# Substitutions in a minibinder against gluconokinase

The target is a bacterial gluconokinase.

Target sequence: MTPDPAHPIVILMGVSGAGKTTVGRALAERTGWAFIDADDVHPPENVAKMARGEPLTDADREPWLRALAALIDAHRARGGALVLACSALRARYRDLLRRPEVRFVFLEGDRETIRERLEARTGHYMKAGLLKSQFEALERPRHALVLDVRRSVPELVEAVVRYLENQPEDR

Starting binder sequence: QKKKEEQEAAHIAIVAAIVIFKENGFNKENVEIYLKEFEKYPEYFKEMAEVNPKFKKFLEELLKYR

Folding the sequences together gives this model.
Amino acid sequence: MTPDPAHPIVILMGVSGAGKTTVGRALAERTGWAFIDADDVHPPENVAKMARGEPLTDADREPWLRALAALIDAHRARGGALVLACSALRARYRDLLRRPEVRFVFLEGDRETIRERLEARTGHYMKAGLLKSQFEALERPRHALVLDVRRSVPELVEAVVRYLENQPEDR
Amino acid sequence: QKKKEEQEAAHIAIVAAIVIFKENGFNKENVEIYLKEFEKYPEYFKEMAEVNPKFKKFLEELLKYR
Repeated sequence: MTPDPAHPIVILMGVSGAGKTTVGRALAERTGWAFIDADDVHPPENVAKMARGEPLTDADREPWLRALAALIDAHRARGGALVLACSALRARYRDLLRRPEVRFVFLEGDRETIRERLEARTGHYMKAGLLKSQFEALERPRHALVLDVRRSVPELVEAVVRYLENQPEDR
Repeated sequence: QKKKEEQEAAHIAIVAAIVIFKENGFNKENVEIYLKEFEKYPEYFKEMAEVNPKFKKFLEELLKYR
């Protein structure tokens, strides 16, 4: 039985500074779809850890990932389209979120490009340890649209729209 | 642990509430549901409001209906 994904769920993934939130909001505005930033669904303990600059462990991420999976399933049940900005750096995390309606888009950039973007946006020096840990955690997706972060936001949004419009229904 | 499982259930309810509110705003039916969930997990709702400004705004609007 072929699923009928009239309402896709797009997950924009990549390291911090890749532009997930900026591209995600622009994509949602372009399509009229809902936008959710996965960082908004962290439990309070995780927010406190991140505020101190501490990396999250896999155990810290478990309740966050369960909440994201439940969110995705709620949108699937209502037939609602969704743009979700979520780092999703590990293949295991992506597997927990994967559904027939889910499409991963990987915003890819090298460490120097990402560092420059973060510094330009914040005006502050990016801590090398935090950026390094994100790149070490990143497991490149096998089944995702891969886009270069150096492209402009309108170009990235258009590339995603074209990708979604051209997906075969028998896939 | 029973308390940890209850906190996870509260967290999932909060995430769903944020999404539904953002999409639909408050109406008669969903206000009753959200107030019932707040009554189940009042301390967790308050903890989320301390760390999530979008949820803080949601909770402030919700409590006007009490």

All structures and binding effects described here are computed predictions, and none has been measured.

## Candidate 1: E23A/E37Y

What happens when the binder's Glu23, in helix 1, becomes alanine and Glu37, in helix 2, becomes tyrosine?

Result: The pair scores below the starting design. Glu23 forms a hydrogen bond with target His75 and a salt bridge with Arg78, neither possible for alanine, while Glu37 has no consistent contact. The new complex cannot be modelled reliably, and neither substitution can be singled out. The starting sequence remains the working design.

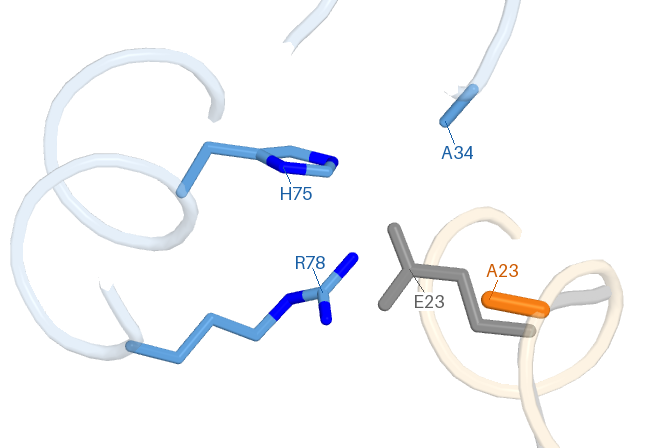
E23A near target Ala34, His75 and Arg78, with the old side chain gray, the new one orange and target residues blue. Here and below, any dashes link polar atoms that lie close in one sampled model; the text goes by what most predictions agree on, which may be fewer bonds.

## Candidate 2: E50K

How does reversing the charge at binder position 50, in helix 3, affect the design?

Result: The predicted effect is neutral. Neither glutamate nor lysine holds a contact with the target. Elsewhere, binder Glu8 gains packing against target Arg66, and binder Ile12 against target Ala67, with no evident benefit. Glu50 stays.

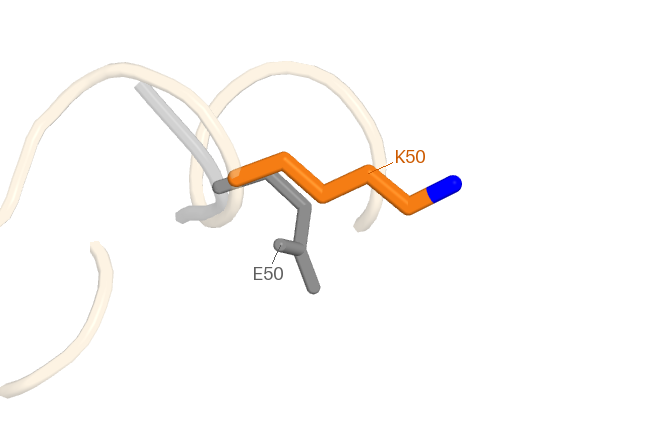
E50K, with no target residue near enough to draw.

## Candidate 3: N24D/M48F

What follows from aspartate at binder position 24, in helix 1, and phenylalanine at 48, in helix 3?

Result: The combination is computed to be favorable. Asp24 forms a salt bridge with target Arg78, where asparagine had no lasting contact. Met48 lay against target Pro44, and the broader Phe48 ring also reaches Val41. Binder Ile12 gains contact with target Ala67, while binder Lys54 loses its packing against target Asp40. Charge pairing and nonpolar coverage could both contribute, and both substitutions enter the working design.

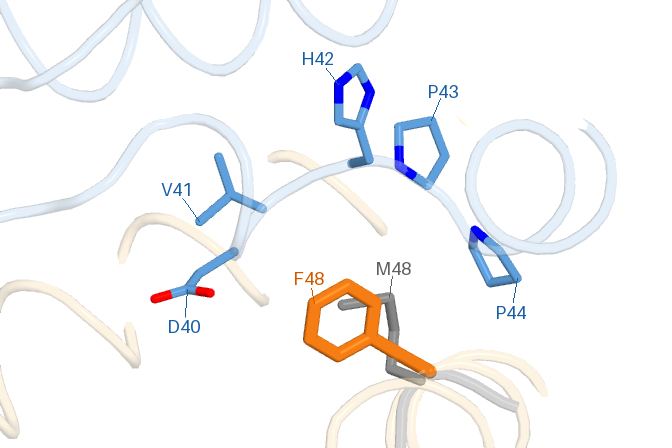
M48F beside target Asp40, Val41, His42, Pro43 and Pro44.

## Candidate 4: A16L/I33E

How does the binder fare with leucine at 16, in helix 1, and glutamate at 33, in helix 2?

Result: This candidate scores above the working design. Ala16 had no regular contact, whereas the longer leucine grazes target Ala70 and Ala74, a suitably nonpolar surface. Position 33 stays clear of the target with either residue. Such light contacts do not fully explain the gain, and both substitutions are carried forward.

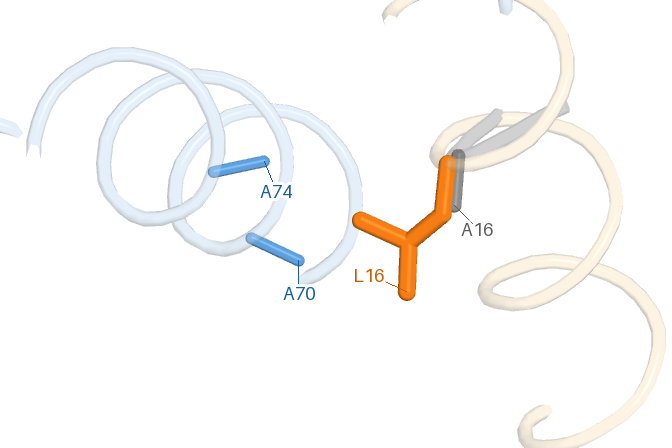
A16L beside target Ala70 and Ala74.

## Candidate 5: Y44L

What does leucine do in place of the binder's Tyr44, in helix 3?

Result: The predicted effect is strongly negative. Tyr44 rests against target Pro44, and with leucine the binder has no dependable placement. Aromatic faces pair well with proline rings, which suggests that nonpolar character alone is insufficient here. Tyr44 is retained.

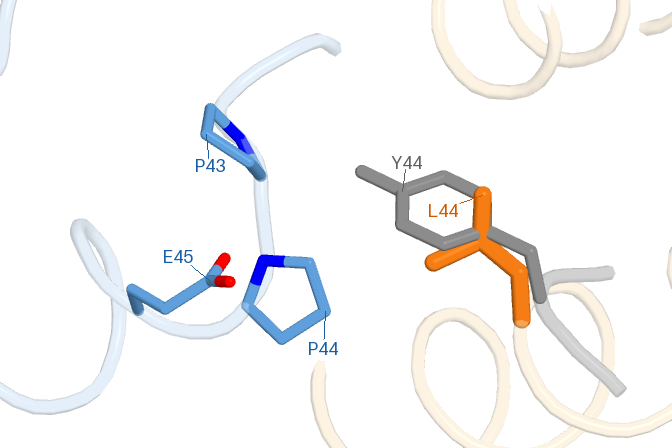
Y44L beside target Pro43, Pro44 and Glu45.

## Candidate 6: F48K

What happens when the binder's Phe48 becomes lysine?

Result: F48K is computed to be highly unfavorable. Phenylalanine covers target Val41 and Pro44, while the lysine variant yields no trustworthy model of the complex. A flexible, charged side chain is probably a poor match for this nonpolar patch. Phe48 stays.

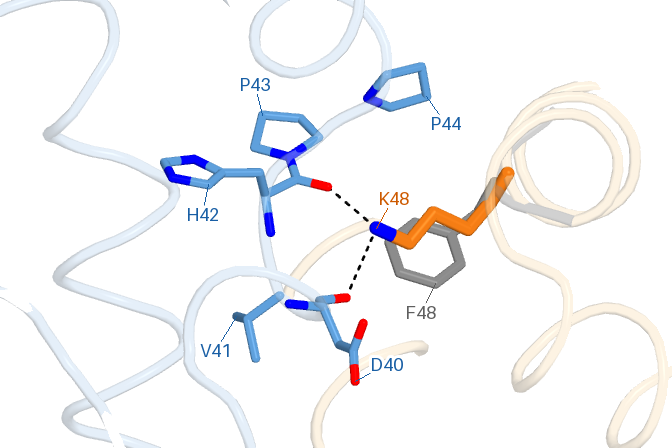
F48K beside target residues Asp40 through Pro44.

## Candidate 7: E8A/F48L

How do alanine at binder position 8, in helix 1, and leucine at 48 work together?

Result: Together they score below the working design. Alanine gives up Glu8's packing and salt bridge with target Arg66. Leu48 still meets target Pro44 but no longer Val41. Binder Lys22 and Glu23 also lose packing against target Ile36 and Arg78, respectively. Either substitution could be responsible, and neither is kept.

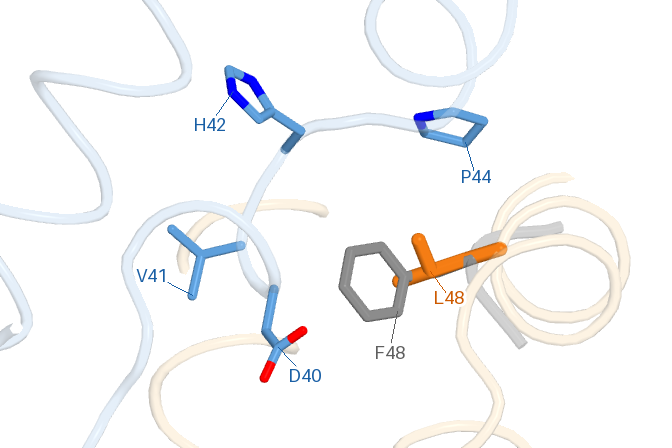
F48L beside target Asp40, Val41, His42 and Pro44.

## Candidate 8: H11W/E47Y

What is the effect of tryptophan at binder position 11, in helix 1, with tyrosine at 47, in helix 3?

Result: The candidate scores far below the working design. His11 donates a hydrogen bond to the backbone of target Val41 and lies against Pro43, and binder Glu47 touches target Pro44. The larger rings may crowd this region, but the new model is too uncertain to show that or to separate their effects. Both are dropped.

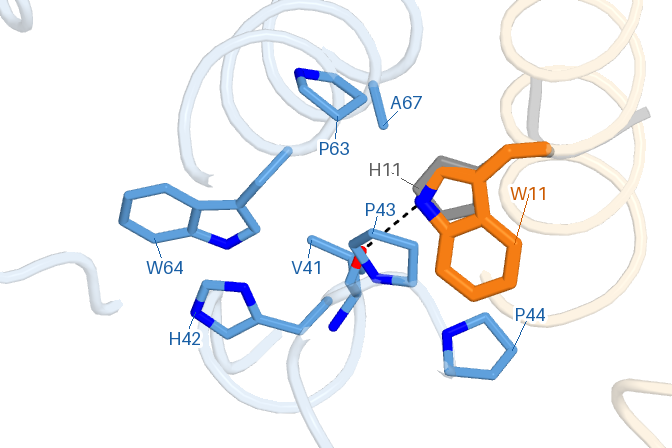
H11W with target Val41, His42, Pro43, Pro44, Pro63, Trp64 and Ala67.

## Candidate 9: V19G

What happens when the binder's Val19, in helix 1, becomes glycine?

Result: The predicted effect is strongly positive. Valine sits against target Leu71, Ala74 and His75, whereas glycine only brushes Ile36, Leu71 and His75. Binder Lys22 also loses its hydrogen bond to the backbone of target Phe35, and binder Glu23 its packing against target Arg78.

These losses do not explain the gain, and glycine usually destabilizes a helix. One possibility is that removing the side chain lets helix 1 settle more comfortably against the target. Gly19 joins the working design.

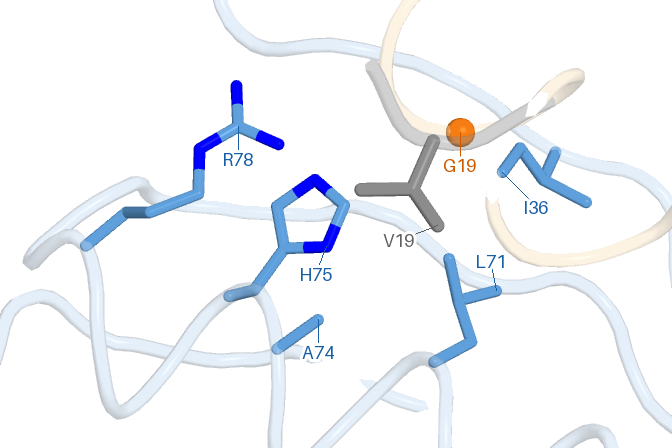
V19G with target Ile36, Leu71, Ala74, His75 and Arg78.

## Candidate 10: F48I

How does isoleucine compare with phenylalanine at binder position 48?

Result: Isoleucine scores far below phenylalanine. Like leucine, it keeps contact with target Pro44 but loses Val41. Of the residues tried here, only phenylalanine is seen to span both, so the ring's reach and shape probably matter. Phe48 remains.

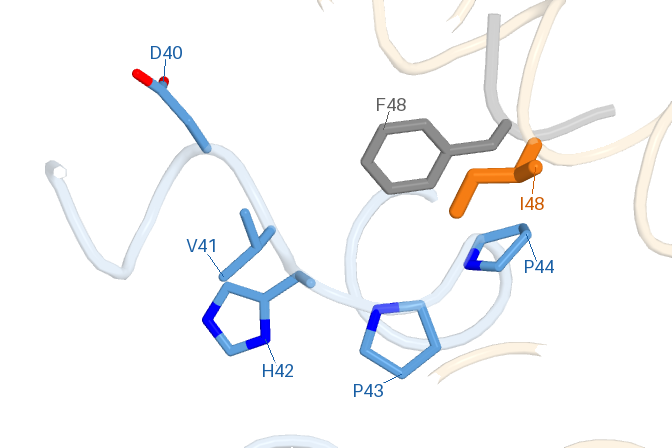
F48I beside target residues Asp40 through Pro44.

## Candidate 11: E8L/E47D

What comes of leucine at binder position 8 and aspartate at 47?

Result: The pair is computed to be unfavorable. Leu8 keeps glutamate's contact with target Pro63 and lies along Arg66, but cannot form the salt bridge. The shorter Asp47 only skims target Pro44. Either change might account for the decline, and both glutamates stay.

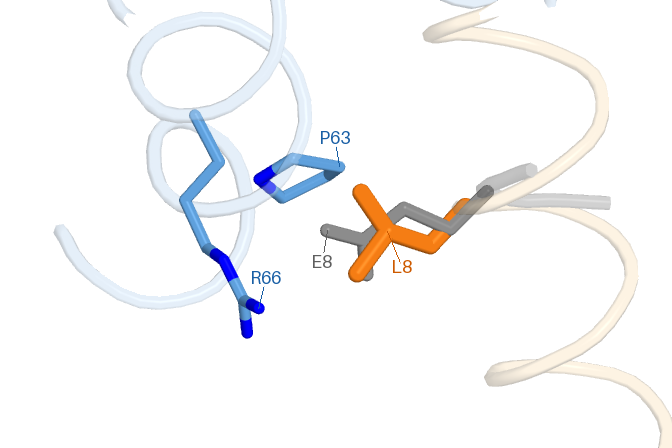
E8L beside target Pro63 and Arg66.

## Candidate 12: I12T/E23A

How does the binder respond to threonine at 12 and alanine at 23, both in helix 1?

Result: This pair scores above the working design. Ile12 rests on target Ala67, while the smaller threonine lightly touches Ala67 and Ala70. Ala23 trades the salt bridge with target Arg78 for faint contact with Ala34 and Arg78. The contacts offer no clear explanation, though less bulk may suit this helix face.

Both substitutions are adopted. E23A also appeared in candidate 1, with a different partner and background, so its own effect remains unknown.

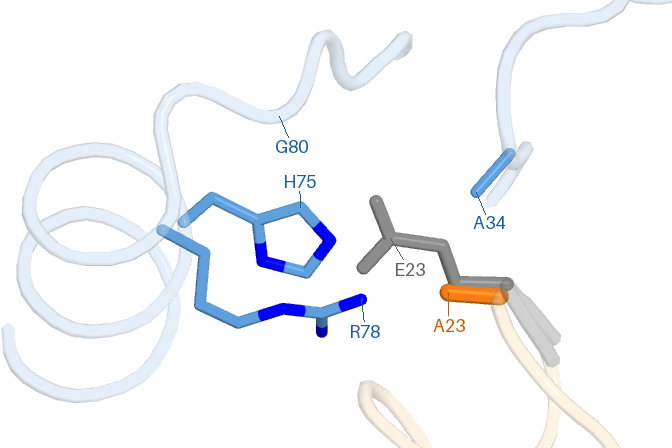
E23A with target Ala34, His75, Arg78 and Gly80.

## Candidate 13: E8D/E32K

What happens with aspartate at binder position 8 and lysine at 32, in helix 2?

Result: The candidate scores about level with the working design. Asp8 grazes target Pro63 and lacks the salt bridge to Arg66, while position 32 stays off the interface. That bridge therefore seems dispensable, at least in this combination. Neither substitution is adopted.

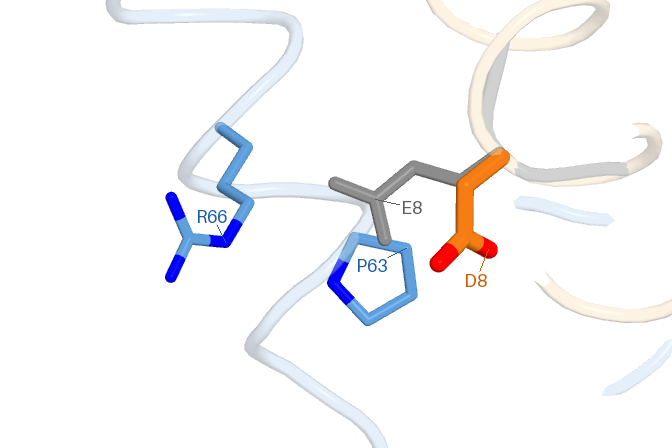
E8D beside target Pro63 and Arg66.

## Candidate 14: Q1S/N27T

What do serine at the binder's N-terminus and threonine at loop position 27 do?

Result: Their predicted effect is negligible. Both exchange one neutral polar residue for another, and neither position engages the target before or after. The working design is unchanged.

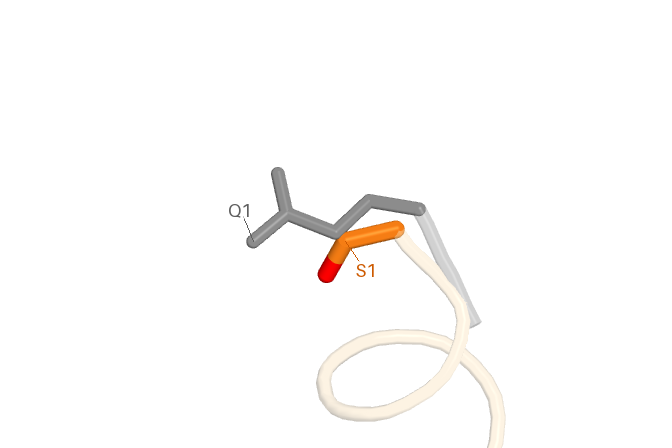
Q1S, with no target residue within drawing range.

## Candidate 15: Q1S/Q7D

How does the same serine fare with aspartate at binder position 7, in helix 1?

Result: The combination is computed to be neutral. Neither glutamine has a persistent target contact, nor do their replacements, so the added negative charge apparently finds no partner. Both glutamines stay.

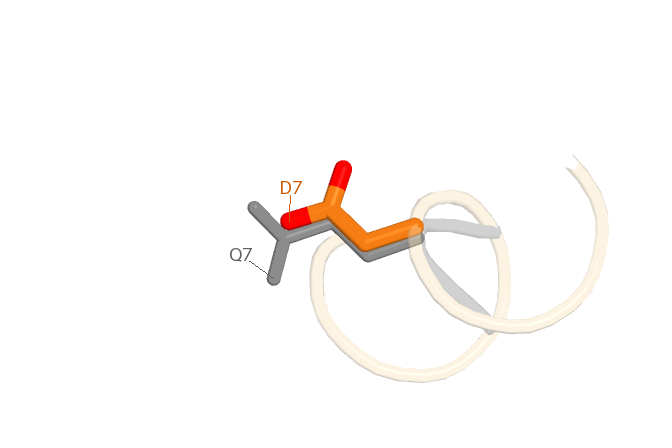
Q7D, with no target residue close enough to show.

## Candidate 16: E8D/E47K

What follows when aspartate at binder position 8 accompanies lysine at 47?

Result: The predicted effect is negative. Asp8 keeps the salt bridge to target Arg66 this time but loses Pro63, and Lys47 touches target Pro44 as glutamate did. Binder Thr12, Ile20 and Lys54 gain packing against target Ala67, Arg78 and Asp40, respectively. Since E8D was tolerated in candidate 13, the charge reversal at 47 is the likelier cause, although the contacts do not show why. Neither is kept.

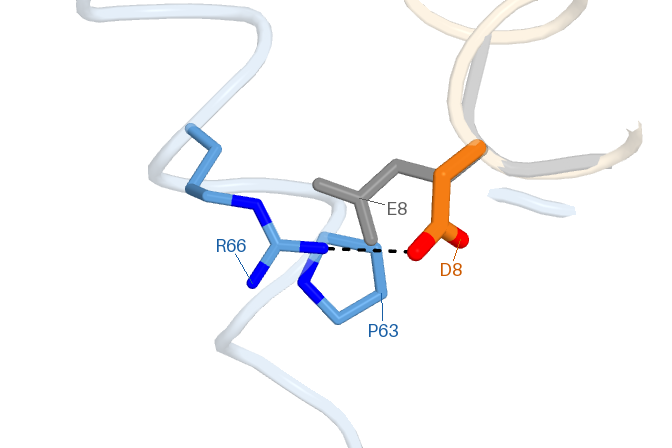
E8D with target Pro63 and Arg66.

## Candidate 17: N27T

What does threonine at binder position 27 do by itself?

Result: It scores about the same as asparagine. As in candidate 14, this loop position makes no sustained contact with the target. Asn27 stays.

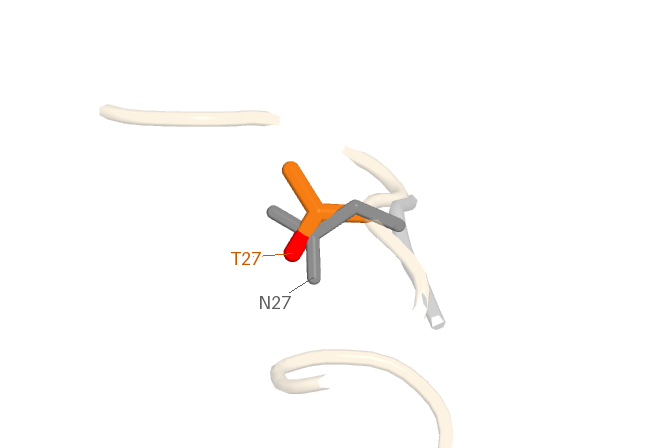
N27T, with no target residue nearby to draw.

## Candidate 18: G19R/E47T

How do arginine at binder position 19 and threonine at 47 affect the design?

Result: The pair is computed to be very unfavorable. Where glycine made only glancing contacts, Arg19 presses against target Leu71, Ala74, His75 and Arg78, bringing two positive charges close together. Thr47 preserves contact with target Pro44, while binder Lys22 loses target Ile36. Bulk and repulsion at 19 are plausible causes, consistent with V19G, but E47T may contribute. Both are discarded.

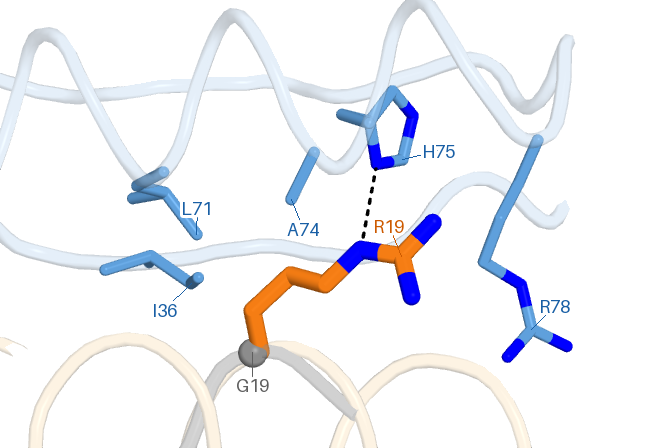
G19R with target Ile36, Leu71, Ala74, His75 and Arg78.

## Candidate 19: T12Q/V15N

What happens with glutamine at binder position 12 and asparagine at 15, both in helix 1?

Result: The candidate scores far below the working design. Thr12 skims target Ala67 and Ala70, and Val15 nestles among target Val41, Ala67 and Leu71. The new binder cannot be positioned with confidence. Burying a polar amide among those nonpolar residues is probably costly, though the longer Gln12 could also interfere. Neither is carried forward.

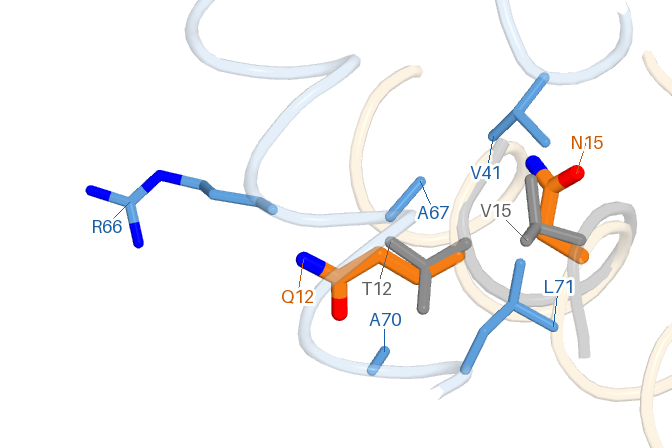
V15N and T12Q with target Val41, Arg66, Ala67, Ala70 and Leu71.

## The final design

Candidate 12 is the best overall, combining I12T/A16L/V19G/E23A/N24D/I33E/M48F. It scores far above the starting design, and its interface is predicted with confidence.

Final binder sequence: QKKKEEQEAAHTAIVLAIGIFKADGFNKENVEEYLKEFEKYPEYFKEFAEVNPKFKKFLEELLKYR

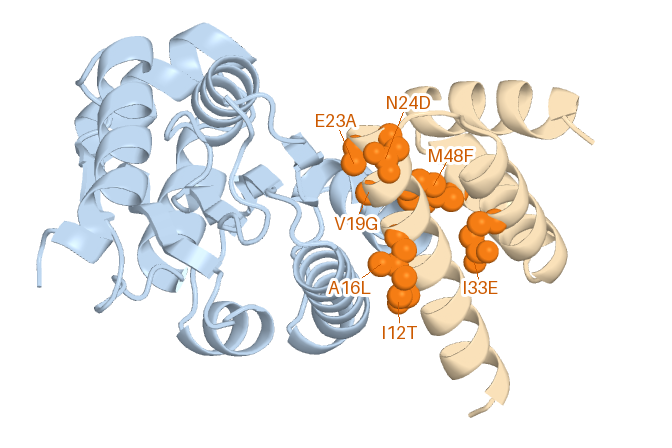
The final complex, with the target pale blue, the binder pale orange and side chains that differ from the start as orange spheres.

## What this target wants from a binder

On binder helix 1, the predictions favor nonpolar side chains at 15 and 16: in the final model, Val15 meets target Val41, Ala67 and Leu71, and Leu16 meets target Ala70 and Leu71. They favor glycine at 19 and accommodate small residues at 12 and 23. Binder His11 bonds to the backbone of target Val41, and binder Lys22 rests against target Ile36. An acidic residue at 8, near target Arg66, looks preferable, though it was never varied alone.

On helix 3, the predictions favor aromatic rings, with Tyr44 against target Pro44 and Phe48 spanning target Val41 and Pro44. Binder Val51 extends this patch to target Val47, and binder Asn52 bonds to the backbone of target Asp40. Glu47 appears worth keeping, although every replacement came with another substitution.

The predictions argue against leucine at 44 and against lysine or isoleucine at 48. Less directly, they discourage tryptophan at 11, a polar residue at 15 and a bulky positive side chain at 19, near target Arg78. The substitutions tried at 1, 7, 27, 32 and 50 make little computed difference.